# Designing a minibinder against a bacterial PIN domain-containing protein

Target sequence: MSKTLALDTNILVRAVLGDKVSNLLEKYNNNCQFLTPNNCYQELERHLPQILQKRKFQSDISSQAIADLAKIVIPITEEDYLQYKNEAQRRIKVRDPNDWEVVALAMHFDCPIWTEDKDFFGIGIATWNSQNVEIYLMQ

Starting binder sequence: MEVEEYIVELPGGRKAEIYAKENVLIYYFLDKNGELEDVLYQYVESNDPSEIEKDYKKVLKEYVEKVESQ

Modelled complex:
């Protein structure tokens, strides 16, 4: 059985803009299912292109980079995890409107969360940061 | 909405470039050579500039503590 791992928006941003996350995704894609709420991609599409234009980024960061990521980190529609909304919101302090969705997704698939955000600590679901996530992925 | 840019010098020749749009901040953490060390996405509850400044200063303090302890 392949491993499953839910990613928050910050990890998606790191996959698009940096090398470490994308390298881990590529290395373990055959052994792991990487999932994220579809709304995390919508958030990325809403904000990232304009921020990159302001920064005058040399590489072409486009809808294509996000679309390519979506082939590896699979967007999951809200319908699939909505039943867990109330419990997810109870477990996590809602600063980011997408945080409950990541928690609910992880509940639905009974999987850990890949995140750098300490707000996910103590909610009763295993979390892995980028420094340590390979320990999980190798198992 | 317009994207706001905040550039902050950090210890050791590091720099943070911070881009704010609506309730989202994206951080580019650059080393002394201008090469990307890390990125961070942050949702912020207020897009008021004084609240945004409080938010990113807290993140920058944590980043500096992290890199100086390594």
């Amino acid at each position: 059985m392949s491993k499953t791992l839910a990613l928050d928006t910050n990890i998606l941003v790191r996959a698009v803009l940096g090398d470490k996350v994308s390298n881990l995704l590529e290395k373990y894609n055959n052994n792991c299912q990487f999932l994220t709420p579809n709304n995390c991609y919508q958030e990325l599409e809403r904000h990232l292109p304009q921020i990159l234009q302001k920064r005058k980024f040399q590489s072409d960061i486009s809808s294509q980079a996000i679309a390519d990521l979506a082939k590896i980190v699979i967007p999951i529609t809200e319908e699939d995890y909505l039943q867990y909304k109330n419990e997810a919101q109870r477990r996590i302090k809602v600063r980011d409107p997408n945080d409950w969705e990541v928690v609910a997704l992880a509940m639905h698939f009974d999987c850990p969360i890949w995140t750098e955000d300490k707000d996910f600590f103590g909610i009763g679901i295993a979390t892995w940061n980028s420094q340590n996530v390979e320990i999980y992925l190798m198992q | 909405m317009e994207v706001e840019e905040y550039i902050v010098e950090l210890p050791g020749g590091r720099k943070a470039e911070i881009y704010a749009k609506e309730n989202v901040l994206i951080y580019y953490f650059l080393d002394k050579n201008g090469e990307l060390e890390d990125v961070l996405y942050q949702y912020v509850e207020s897009n008021d500039p004084s609240e945004i400044e409080k938010d990113y200063k807290k993140v920058l303090k944590e980043y500096v503590e992290k890199v100086e302890s390594q």

All structures and binding changes described here are computed predictions, not measurements.

## 1. V24L

Binder V24, on strand 3, rests against target H47. V24L is predicted to render the binder less potent, so the starting design remains the baseline. The variant has no reliable modelled pose from which to read contacts, but the space beside H47 may be too tight for leucine.

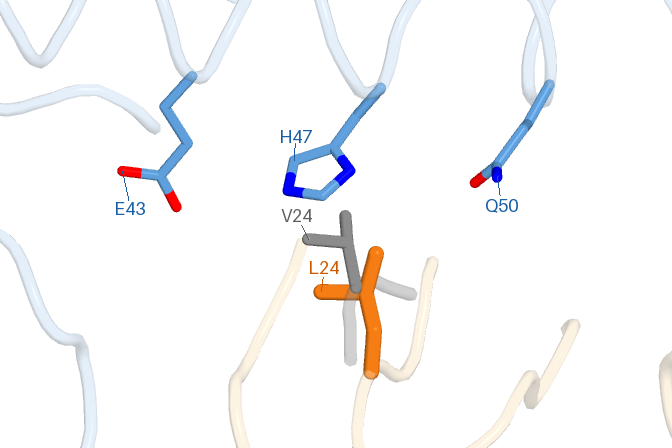
V24L near target E43, H47 and Q50, with the old side chain in gray, the new one in orange and target residues in blue. Dashes in these pictures mark polar contacts in a single prediction; the text follows the consensus of the predictions, so the two can differ.

## 2. Y43D

Binder Y43, on strand 4, lies against target R95, D96 and P97. Once Y43D is made, the binder is expected to grip far more loosely than the baseline, and the mutation is dropped. Its position on the target becomes uncertain. Aspartate would bring a negative charge close to target D96 and E43, making repulsion a plausible cause.

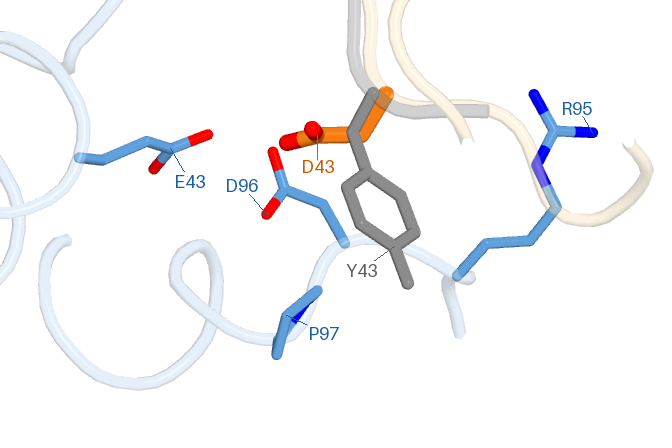
Y43D beside target E43, R95, D96 and P97.

## 3. E22S/L30Q

Binder loop residue E22 leans on target H47, while L30 on binder strand 3 only grazes target R55. The E22S/L30Q form is predicted to perform far worse than the baseline and is set aside. No dependable pose emerges, and the two effects cannot be separated. Since L30 has so little contact with the target, a polar replacement might act by unsettling the binder's own fold.

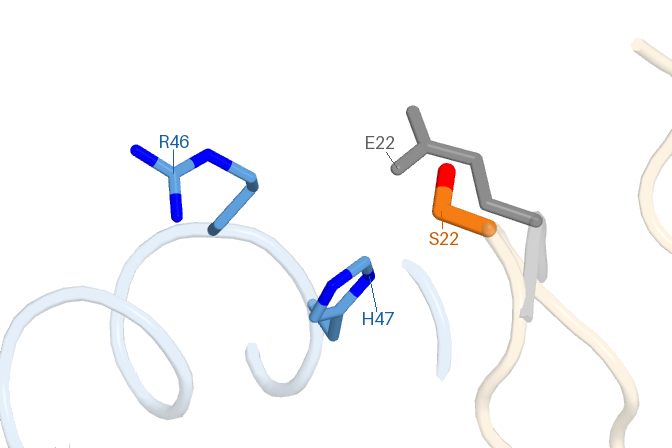
E22S near target R46 and H47, with the variant laid onto the earlier design's pose.

## 4. E17Q

Binder E17, on strand 2, forms a salt bridge with target R55. The prediction for E17Q is that it does little to binding, so the baseline stands. Glutamine hydrogen-bonds to the same arginine, suggesting that a neutral polar partner can substitute for the charged one.

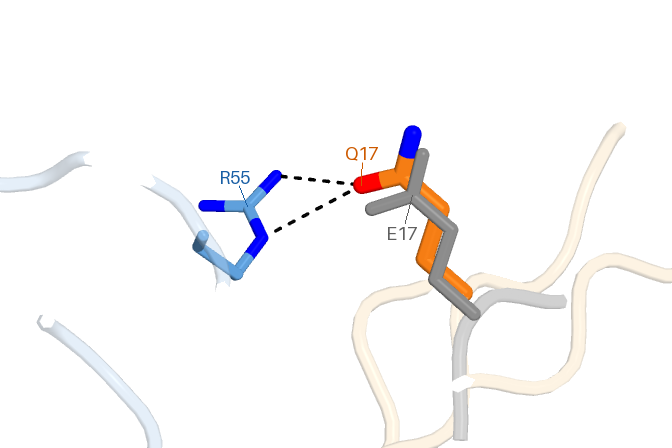
E17Q beside target R55.

## 5. Y41W

Binder Y41, on strand 4, sits among target T9, N10, V13 and E43, with a hydrogen bond to E43 and a backbone hydrogen bond to N10. When Y41W is introduced, predicted binding improves, and this variant becomes the baseline.

Tryptophan gives up the hydrogen bond to E43 but keeps the other contacts and reaches target L44 and H47. Binder E22 also gains a backbone hydrogen bond to H47. The larger ring probably fills this space between target helices more fully, outweighing the lost polar contact.

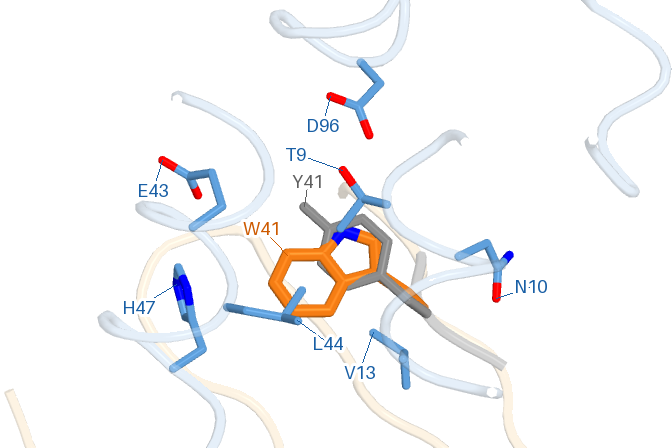
Y41W among target T9, N10, V13, E43, L44 and H47.

## 6. Y19H/I26T

Binder Y19, on strand 2, lies across target I51, K54 and R55, and binder I26, on strand 3, also meets I51. Y19H/I26T renders the binder far less potent in the prediction, and neither mutation is kept. The variant cannot be placed with confidence. Both replacements are smaller and more polar, so they may strip hydrophobic cover from I51, though their separate shares are unknown.

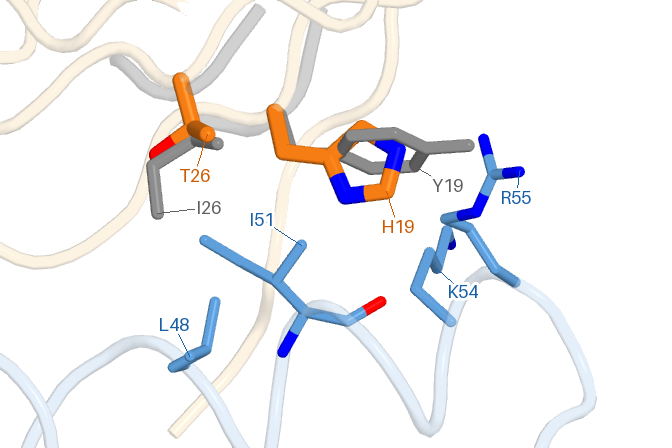
Y19H/I26T near target L48, I51, K54 and R55, with the variant laid onto the earlier design's pose.

## 7. E22D/Y43I

In the baseline, binder E22 makes a salt bridge to target R46 and a backbone hydrogen bond to H47, while binder Y43 touches target D96 and P97. With E22D/Y43I, the modelled grip is looser, so the baseline is retained.

Isoleucine still meets D96 and P97, but aspartate loses both of glutamate's interactions and only brushes H47. Binder V3 also loses its packing against target Q50, as does binder K21 against H47. The shorter acid, the branched isoleucine or both may disturb how the binder sits.

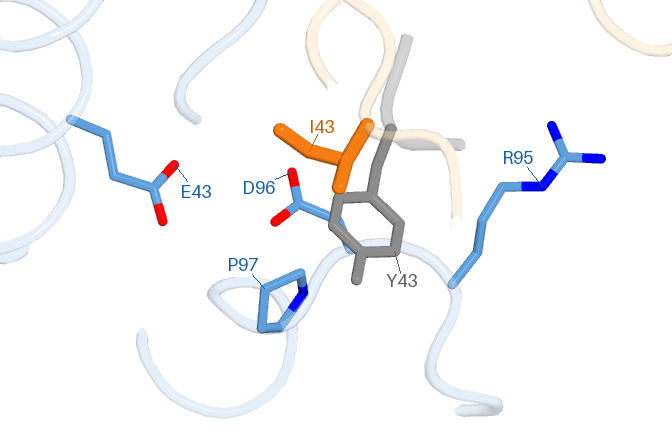
Y43I beside target E43, R95, D96 and P97.

## 8. Y28F

Binder Y28, on strand 3, contacts target L17 and R55. The Y28F form is predicted to perform far better than the baseline and replaces it, carrying Y41W along.

Phenylalanine keeps both contacts and adds target L52. Elsewhere, binder K21 gains contact with target I51 but loses a hydrogen bond to Q50, and binder E22 loses its backbone hydrogen bond to target H47. The mutation removes only a hydroxyl group. Burying a hydroxyl without a partner is costly, so the plain ring probably suits this leucine-lined patch better.

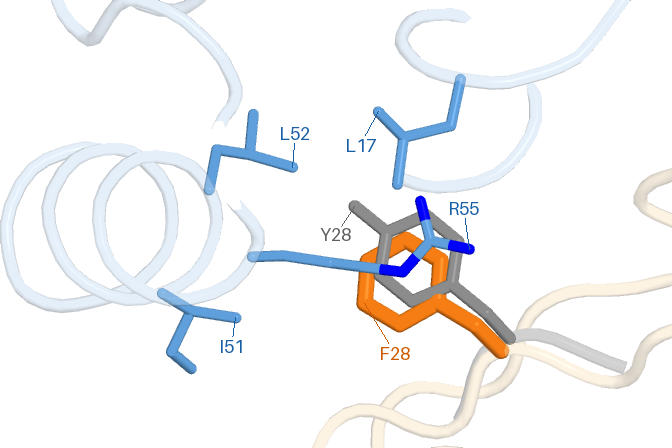
Y28F among target L17, I51, L52 and R55.

## 9. K21S/I26V

Binder K21, on strand 2, runs along target H47, Q50 and I51 and hydrogen-bonds to the backbone of R46, close to that arginine's positive charge. Binder I26 touches target I51. The predicted effect of K21S/I26V is enhanced binding, and both mutations join the baseline.

Serine makes side-chain and backbone hydrogen bonds with H47, and both new residues keep contact with I51. Binder E22 now packs against target H47, binder F28 reaches target I51, and binder Y43 hydrogen-bonds to target E43, although binder W41 loses its packing against target N10. Relief of charge repulsion and a closer fit of smaller side chains could both contribute, and neither mutation can be credited alone.

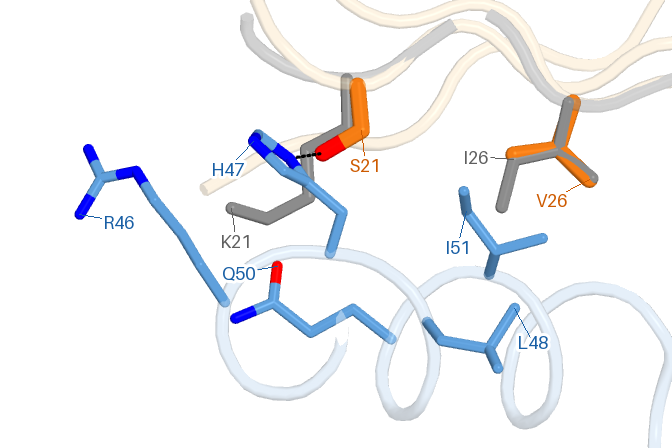
K21S/I26V near target R46, H47, L48, Q50 and I51.

## 10. S21H

Binder S21 hydrogen-bonds to target H47 and touches I51. Introducing S21H leaves predicted binding essentially unchanged, so serine stays. Histidine hydrogen-bonds to target H47 and Q50 and still meets I51, but the backbone hydrogen bond is gone. The site seems to accept polar side chains of different sizes.

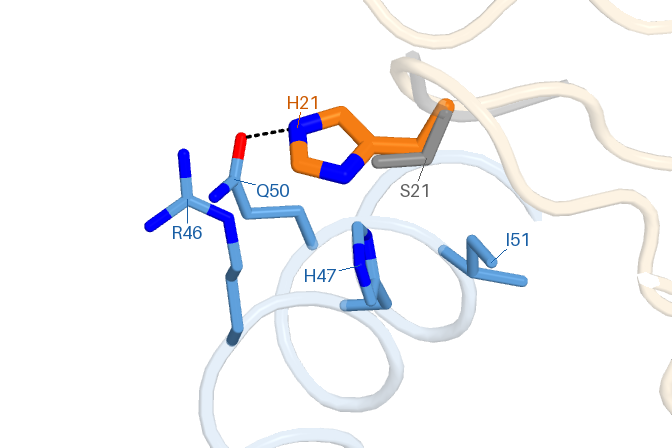
S21H beside target R46, H47, Q50 and I51.

## 11. W41T

Binder W41 spans target T9, V13, E43, L44 and H47, with a backbone hydrogen bond to N10. W41T is predicted to render the binder far less potent, and tryptophan is kept.

Threonine retains the backbone bond and adds a hydrogen bond to N10, but packs against only N10 and V13. Binder F28 also loses target L52, and binder V39 loses its packing against target V13 and R14. A large ring here apparently both fills the site and helps seat its neighbours.

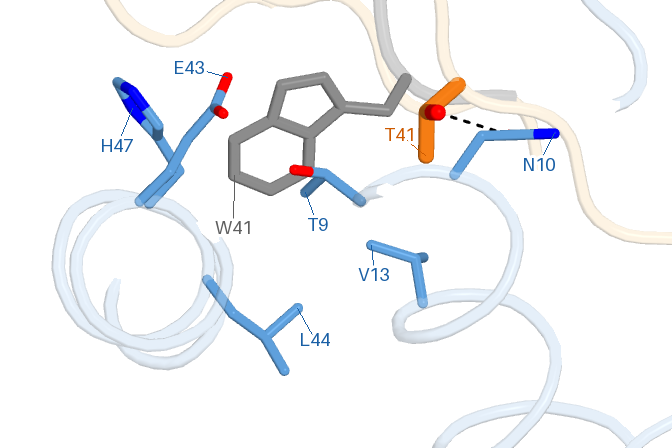
W41T among target T9, N10, V13, E43, L44 and H47.

## 12. E17W

Binder E17 still pairs with the charge of target R55. Once E17W is made, the binder is expected to grip more loosely than the baseline, which stays in place. Tryptophan trades the salt bridge for contact with target F57, and binder Y43 stops packing against target E43. Taken with E17Q, this suggests that a polar partner for R55 is worth more than added aromatic surface.

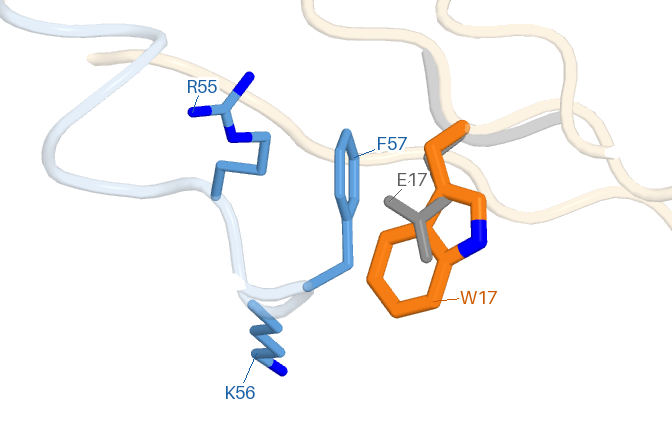
E17W near target R55, K56 and F57.

## 13. E22G

Binder E22 forms a salt bridge with target R46 and rests on H47. The E22G form is predicted to perform on a par with the baseline and is not adopted. Glycine has no salt bridge and scarcely meets H47, while binder M1 picks up contact with that histidine. The bridge thus looks dispensable here, and its loss alone may not explain E22D/Y43I.

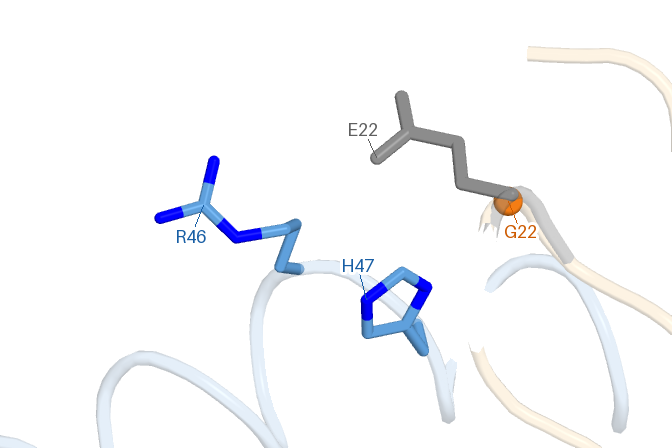
E22G beside target R46 and H47.

## 14. Y43N

Binder Y43 now hydrogen-bonds to target E43 and N98 and lies against E43, D96 and P97. The prediction for Y43N is no appreciable change in binding, and tyrosine remains. Asparagine touches only D96, while binder W41 regains its packing against target N10. The tyrosine's contacts may contribute less than their extent suggests.

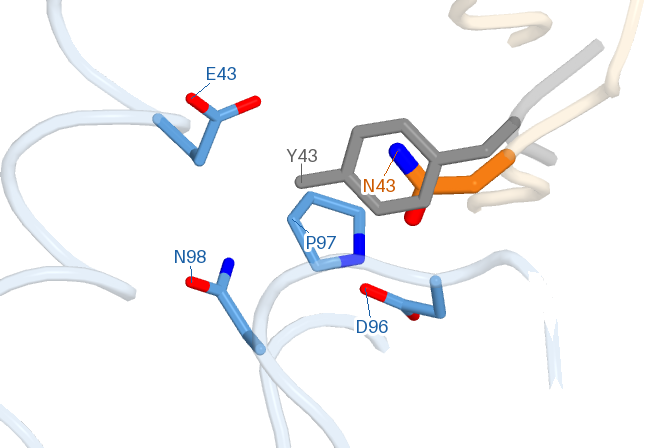
Y43N beside target E43, D96, P97 and N98.

## 15. M1K

M1, at the binder's N-terminus, rests against target R46. When M1K is introduced, computed binding is essentially unchanged, and the baseline holds. Lysine contacts target Q50 and places its charge near that of R46. A mobile, solvent-exposed chain end can probably tolerate that repulsion.

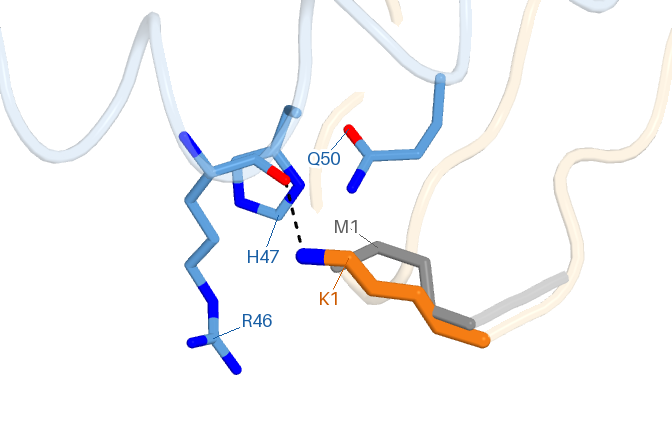
M1K near target R46, H47 and Q50.

## 16. Y43S

Binder Y43 contacts target E43, D96, P97 and N98. Y43S renders the binder neither more nor less potent in the prediction and is not carried forward. Like asparagine, serine keeps only D96, and binder W41 again packs against target N10. This points to charge, more than the missing ring, as the trouble with Y43D, although that variant comes from an earlier baseline.

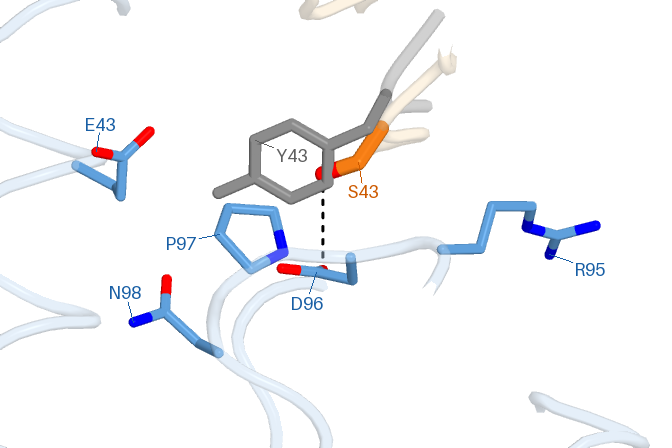
Y43S beside target E43, R95, D96, P97 and N98.

## 17. L30D

Binder L30 makes only glancing contact with target R55. With L30D, the expected grip is far looser than the baseline's, and leucine stays. No trustworthy pose results, and the marginal contact does not explain so large a loss. Leucine may support the binder's own fold, which would also fit the result for E22S/L30Q.

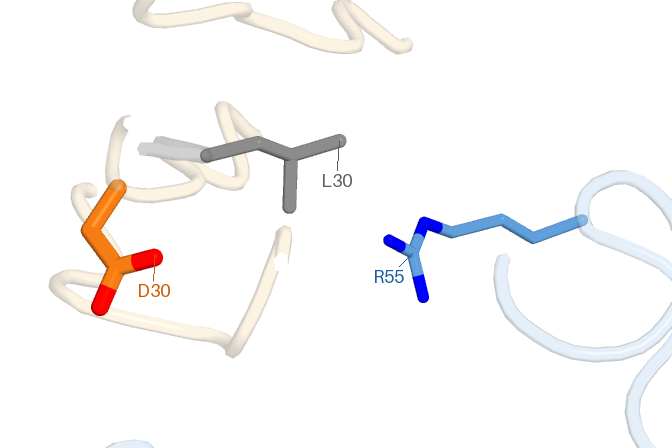
L30D near target R55, with the variant laid onto the earlier design's pose.

## The best design

The best design carries K21S/I26V/Y28F/Y41W. It is predicted to bind far better than the starting design, with a confidently modelled interface.

Final binder sequence: MEVEEYIVELPGGRKAEIYASENVLVYFFLDKNGELEDVLWQYVESNDPSEIEKDYKKVLKEYVEKVESQ

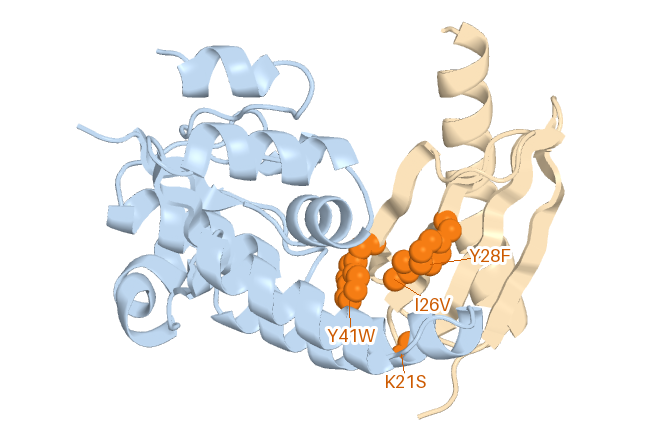
The whole final complex, with the target in pale blue, the binder in pale orange and side chains that differ from the start as orange spheres.

## What this target wants from a binder

The predictions favor two aromatic anchors on the binder: tryptophan at 41, reaching from target T9 and V13 to L44 and H47, and phenylalanine at 28, against target L17, I51, L52 and R55. Binder Y19 and V26 add hydrophobic cover over target I51. A small polar serine at 21 is favored together with that valine, and histidine serves about as well as the serine. Binder position 17 prefers a polar partner for target R55, either glutamate or glutamine.

The modelled interface also includes backbone hydrogen bonds from binder V3 to target K54 and from binder V39 to target R14, plus a salt bridge from binder D38 to R14, though no variant tests these positions. Binder positions 1, 22 and 43 are more forgiving, accepting lysine, glycine, and asparagine or serine, respectively.

The predictions argue against shrinking binder position 41 to threonine, enlarging 24 to leucine, or placing tryptophan at 17 or aspartate at 43. They also disfavor the pairs Y19H/I26T and E22D/Y43I, and they favor keeping leucine at 30 even though it hardly meets the target.